User: The target is a CBS domain-containing protein from Planctomycetota.

Target sequence: MLEAKDIMTKQVVCIKKDTPIFEAIRLMADNNITGIPVVKDDRTLVGMLSEQDVLRLFHTYDDEKDRTVNDFMTQPAIHFEEHELLLDVCYCLRDNSIRRVPVTSNGKVTGVISRSDILKCIIKQAEKNNLQKAGKSK

Starting minibinder: MSAEEEGRAELRALRRSRDPEAAERAYEALLRVMEEILGDTEELRAKGWLVRHVVRNAAYDEITDEQVERAFRFMVQQFEEARDRARAEEARR

All structures and outcomes here come from computation, with nothing measured experimentally.

What happens with the binder swaps R52Y and I63V?

Model: The candidate ranks far lower. In the starting design, our reference, R52 on the third helix forms salt bridges with target E84 and D88, while loop residue I63 rests against target P76. No reliable pose emerges, perhaps because a neutral tyrosine cannot replace that charge pairing.

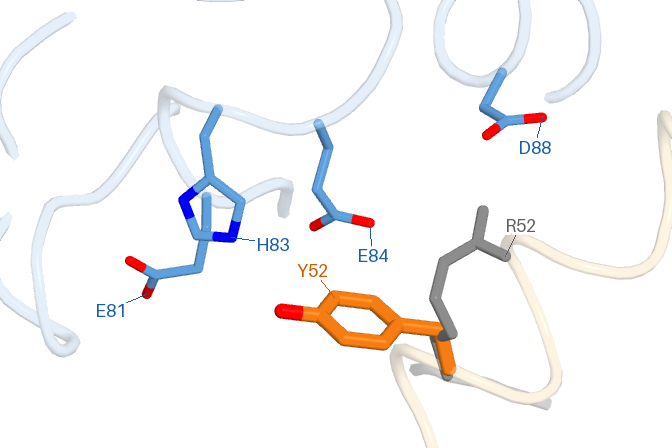
R52Y is overlaid on the reference pose near target E84 and D88, with the old side chain gray, the new orange and target residues blue. In every panel, a dashed line is a polar contact in that particular model; the text goes by what most predictions agree on, which may be fewer bonds.

User: What about A46K, H53W and A59N?

Model: The modelled interaction gets much weaker. On the reference's third helix, A46 touches target Y91, H53 touches target I78, and A59 has no steady partner. The candidate's placement is too uncertain to single out a cause.

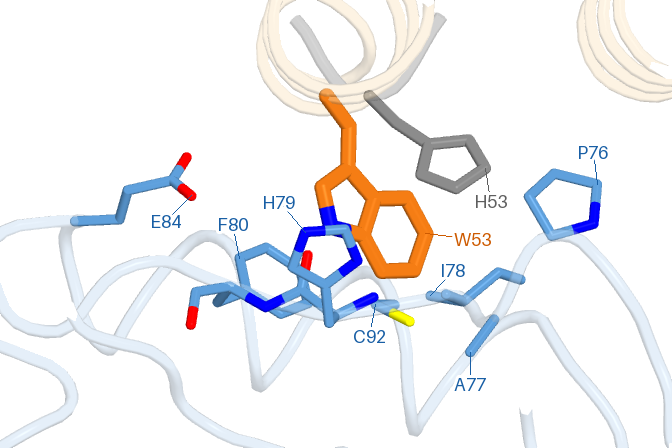
H53W is overlaid on the reference pose near target P76, A77 and I78.

User: And M34L with A46K and H53W?

Model: This also ranks far lower. Binder position 34, in the second helix, stays off the interface, and K46 still meets target Y91. W53 adds packing against target P76 and A77 and a hydrogen bond to A77's backbone. However, the binder shifts, breaking E62's salt bridge with target K40 and Q78's hydrogen bond to target N96, which may outweigh the gains.

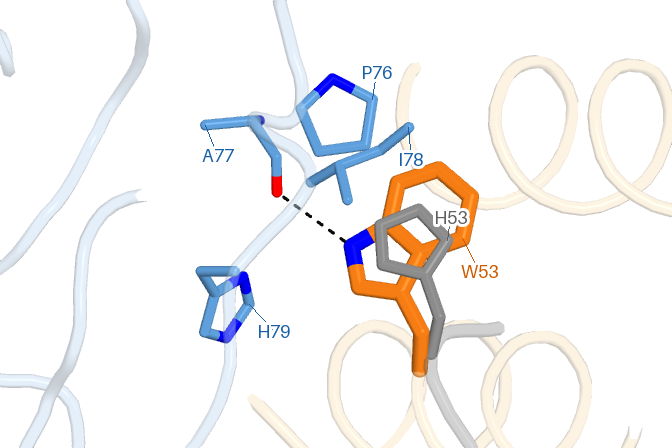
H53W is shown beside target P76, A77 and I78.

User: How do A46M, E62A and A71M fare?

Model: They fall well below the reference. Alanine cannot keep loop residue E62's salt bridge with target K40. The methionines add bulk where small alanines meet target Y91 and, from the fourth helix, graze target P76. Crowding is possible, but there is no dependable pose to check.

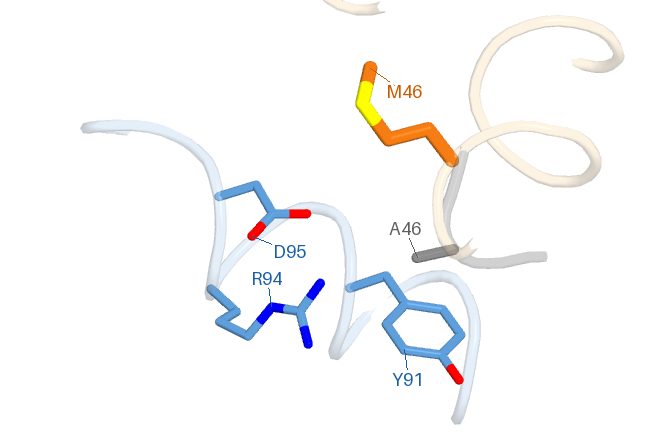
A46M is overlaid on the reference pose near target Y91, R94 and D95.

User: Suppose we take A46V, W49H and Q67M.

Model: The predicted interaction weakens sharply, leaving the pose unresolved. Binder W49 lies across target I78, F80, D88 and C92, a largely hydrophobic patch that a smaller, polar histidine probably covers poorly. The candidate also enlarges A46 and removes the amide with which Q67, on the fourth helix, hydrogen-bonds to target Q75.

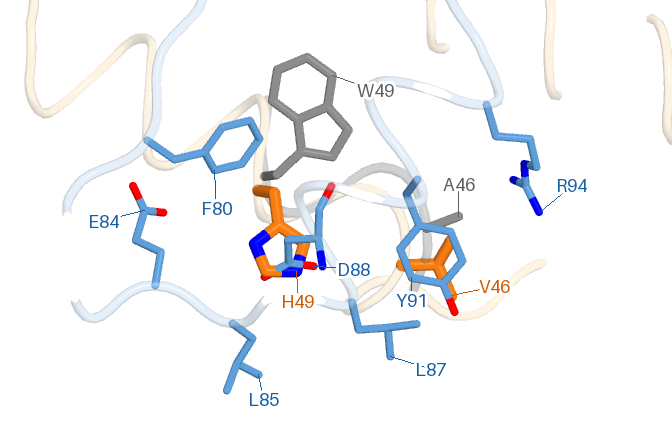
W49H and A46V are overlaid on the reference pose near target F80, D88 and Y91.

User: What do H53W and N57L do?

Model: The modelled interaction gets stronger, and this becomes the reference. Where H53 meets only target I78, the larger tryptophan also covers P76 and A77 and hydrogen-bonds to A77's backbone. One helical turn along, L57 keeps asparagine's contact with target P76, offering a nonpolar surface that should suit the proline ring. Binder Q67 now packs there too. Since H53W also appears in losing candidates, its value seems to depend on the accompanying swaps.

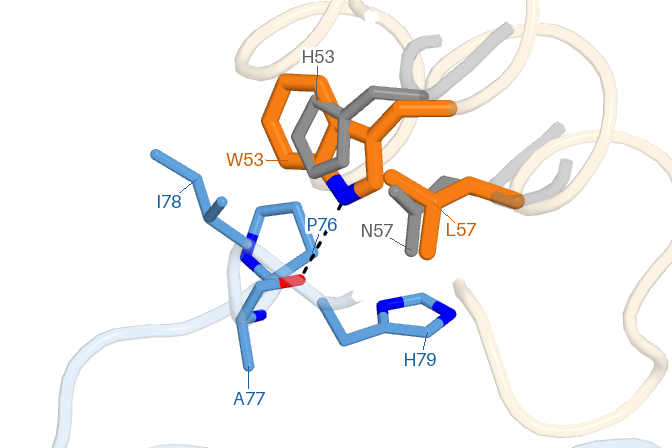
H53W and N57L are shown beside target P76, A77 and I78.

User: From there, what about R45M, E62D and A71I?

Model: The ranking drops steeply, and no trustworthy pose appears. Methionine gives up the salt bridge from R45, on the third helix, to target D88. Aspartate keeps E62's charge but may be too short to reach target K40, and isoleucine adds bulk near target P76.

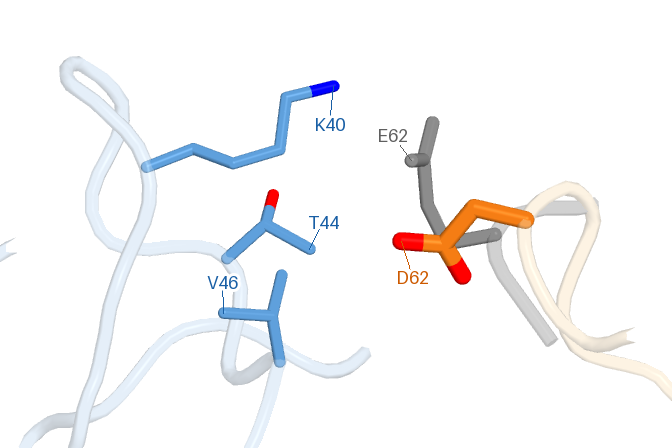
E62D is overlaid on the reference pose near target K40 and T44.

User: And A46R with Q67V?

Model: That pair ranks far lower. R46 still touches target Y91 but brings a positive charge close to target R94, suggesting repulsion. V67 preserves the packing on target Q75 and P76 while losing the hydrogen bond to Q75. Either swap could contribute.

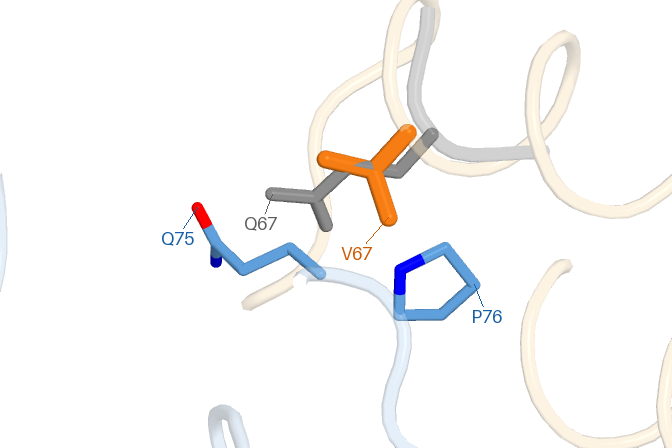
Q67V is shown beside target Q75 and P76.

User: What if A46R comes with K47Y and Q78V?

Model: The computed interaction gets much weaker. The binder adopts a different pose, without position 46's contact with target Y91, K47's salt bridge to target D95 or Q78's hydrogen bond to target N96. Neither R46 nor Y47 finds a steady partner, and V78 only brushes target R26.

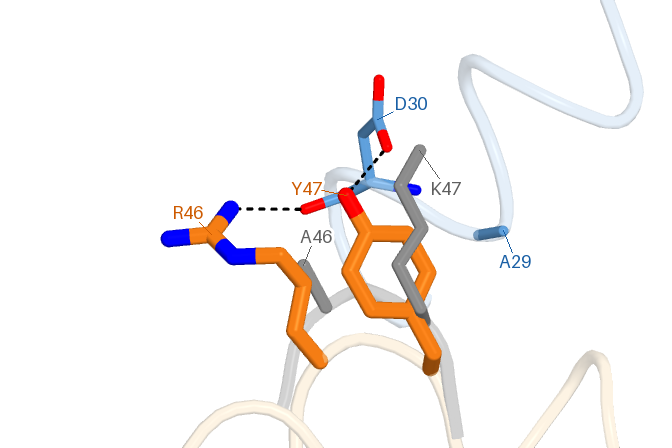
A46R and K47Y are shown near target A29 and D30, with the old binder overlaid on the new pose.

User: How about E43Q, K47Y and W53Y?

Model: These land far below the reference, with no convincing placement. Glutamine removes binder E43's negative charge near target D95, which should help in principle. But Y47 cannot form a salt bridge with that aspartate, and Y53 lacks the indole that fits along target P76, A77 and I78.

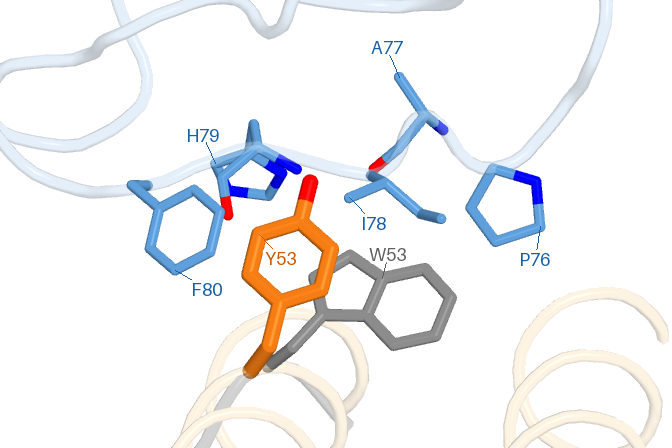
W53Y is overlaid on the reference pose near target P76, A77 and I78.

User: What comes of E43P, A71V and F74V?

Model: A much weaker predicted interaction, and an uncertain pose. Proline removes the same charge near target D95 but may disturb the binder's third helix. On the fourth, valine is bulkier than A71 beside target P76 and may not reach target I78 as F74 does.

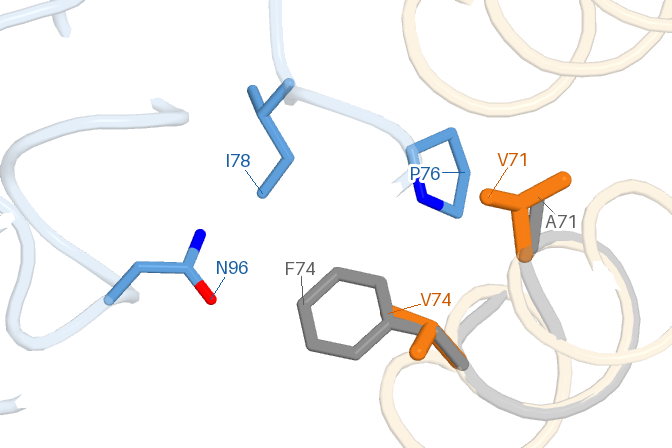
F74V and A71V are overlaid on the reference pose near target P76, I78 and N96.

User: And D19S, Y60S and Q78S?

Model: This candidate ranks higher and takes over as the reference. Binder loop residue D19 has no steady target contact, while Y60, also in a loop, hydrogen-bonds to target E81 and Q78 to target N96. None of the serines holds a steady contact, and binder E62 moves its packing from target K40 to T44, keeping the K40 salt bridge. The contacts don't explain the gain, though the lost hydrogen bonds appear dispensable.

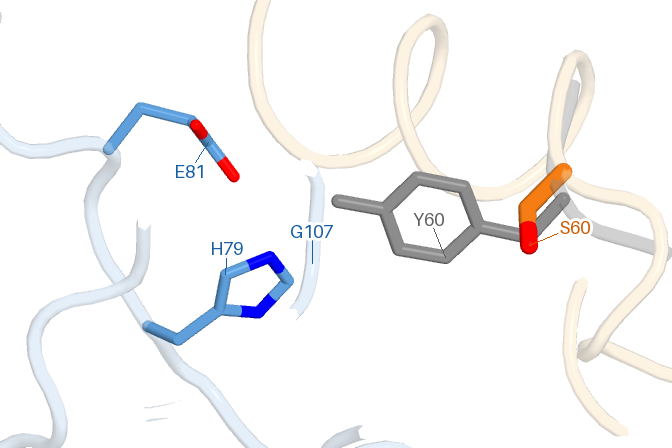
Y60S is shown near target H79 and E81.

User: On that reference, what do W53I and Q67F do?

Model: They weaken the modelled interaction greatly. Isoleucine has no side-chain donor to replace W53's hydrogen bond to the backbone of target A77, and phenylalanine puts a rigid ring where Q67 meets target Q75 and P76. With the pose in doubt, these are only possible causes.

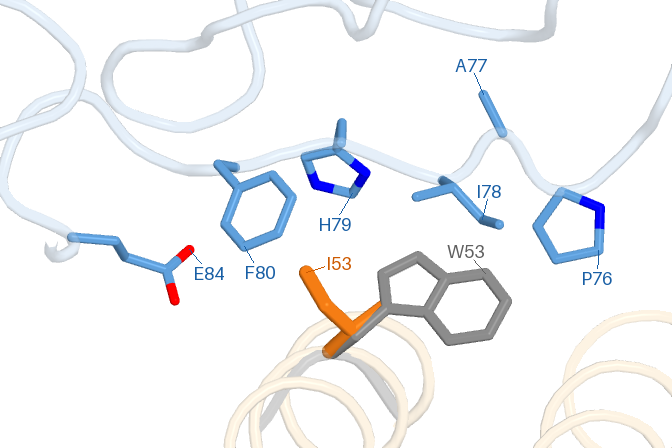
W53I is overlaid on the reference pose near target P76, A77 and I78.

User: What about R45L, A46L and R56L?

Model: The candidate ranks far lower and lacks a credible pose. Binder R45 pairs with target D88 and, like A46, packs against target Y91. R56 hydrogen-bonds to target H79's side chain and backbone, rests against E81 and pairs with E84. Leucine can pack, but it offers none of this polar chemistry.

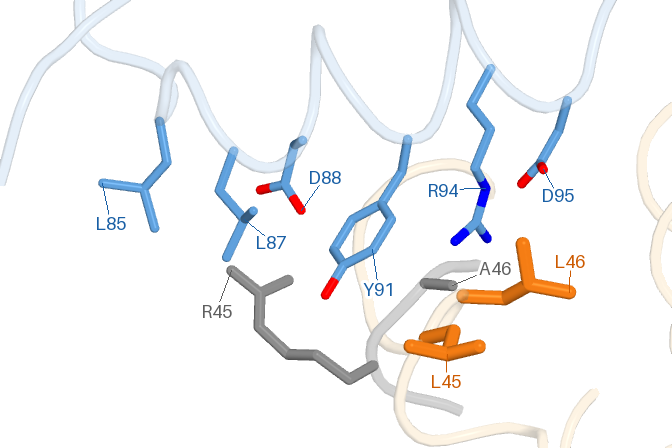
R45L and A46L are overlaid on the reference pose near target D88 and Y91.

User: And W49M with E62W?

Model: Predicted binding gets much weaker, with no clear placement. Methionine is hydrophobic but probably cannot match W49's broad ring over target I78, F80, D88 and C92. Tryptophan replaces E62 with a bulky, neutral group beside target K40 and T44, ruling out the salt bridge.

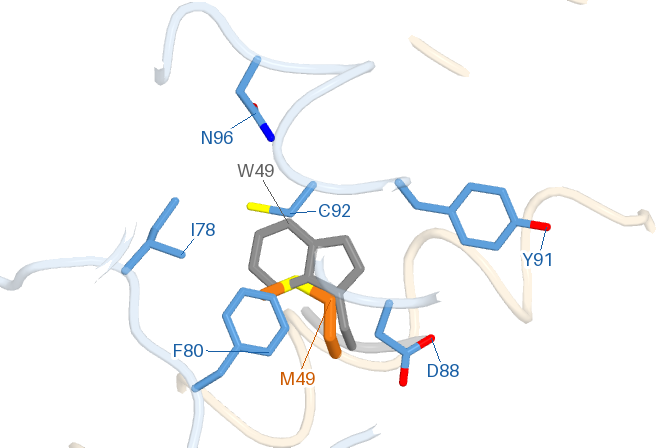
W49M is shown near target I78, F80, D88 and C92.

User: How do R45V and I63M fare?

Model: Far lower in the ranking, again without a settled pose. Valine cannot pair with target D88 and has less reach toward target Y91 than R45. Binder I63 only skims target P76, so the arginine is the likelier loss, though neither swap is tested alone.

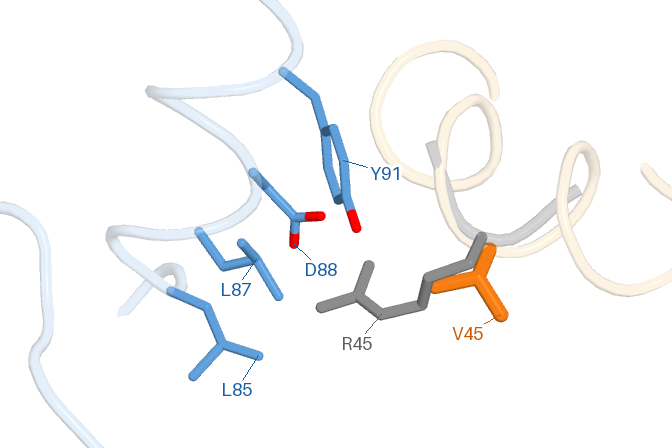
R45V is overlaid on the reference pose near target D88 and Y91.

User: Which design is best overall?

Model: The one carrying D19S, H53W, N57L, Y60S and Q78S. It ranks far above the start, and its interface is predicted with confidence.

Its sequence: MSAEEEGRAELRALRRSRSPEAAERAYEALLRVMEEILGDTEELRAKGWLVRWVVRLAASDEITDEQVERAFRFMVQSFEEARDRARAEEARR

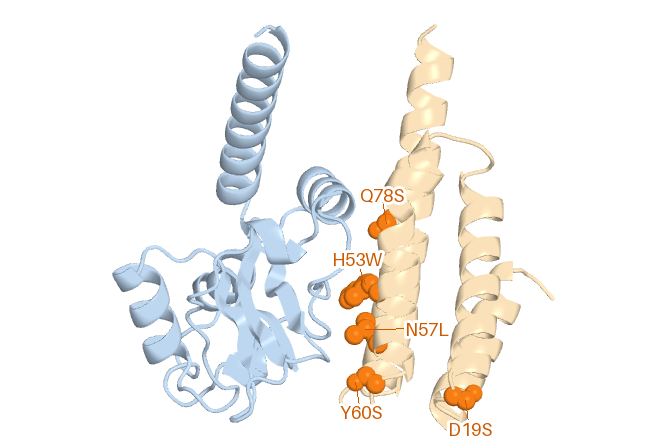
The final complex shows the target in pale blue, the binder in pale orange and the swapped side chains as orange spheres.

User: What does this target want from a binder?

Model: The predictions favor a helix combining broad aromatic rings with positive charges, although grouped swaps leave each position's share uncertain. Binder W49 covers the patch around target I78, F80 and C92. W53 and L57 follow the target's P76 to I78 loop, with W53 bonding to its backbone and F74 adding packing on I78.

Around these, binder R45, K47, R52 and R56 pair with the target's acidic E84, D88 and D95. Binder E62 reaches target K40, while Q67 packs against target Q75 and R70 bonds to its backbone. Serine is accommodated at binder positions 60 and 78.

The predictions argue against shrinking W49, W53 or F74, removing those salt bridges, or enlarging A46 or A71. A46 in particular seems best left small and uncharged, since it sits against target Y91 and near the positive R94.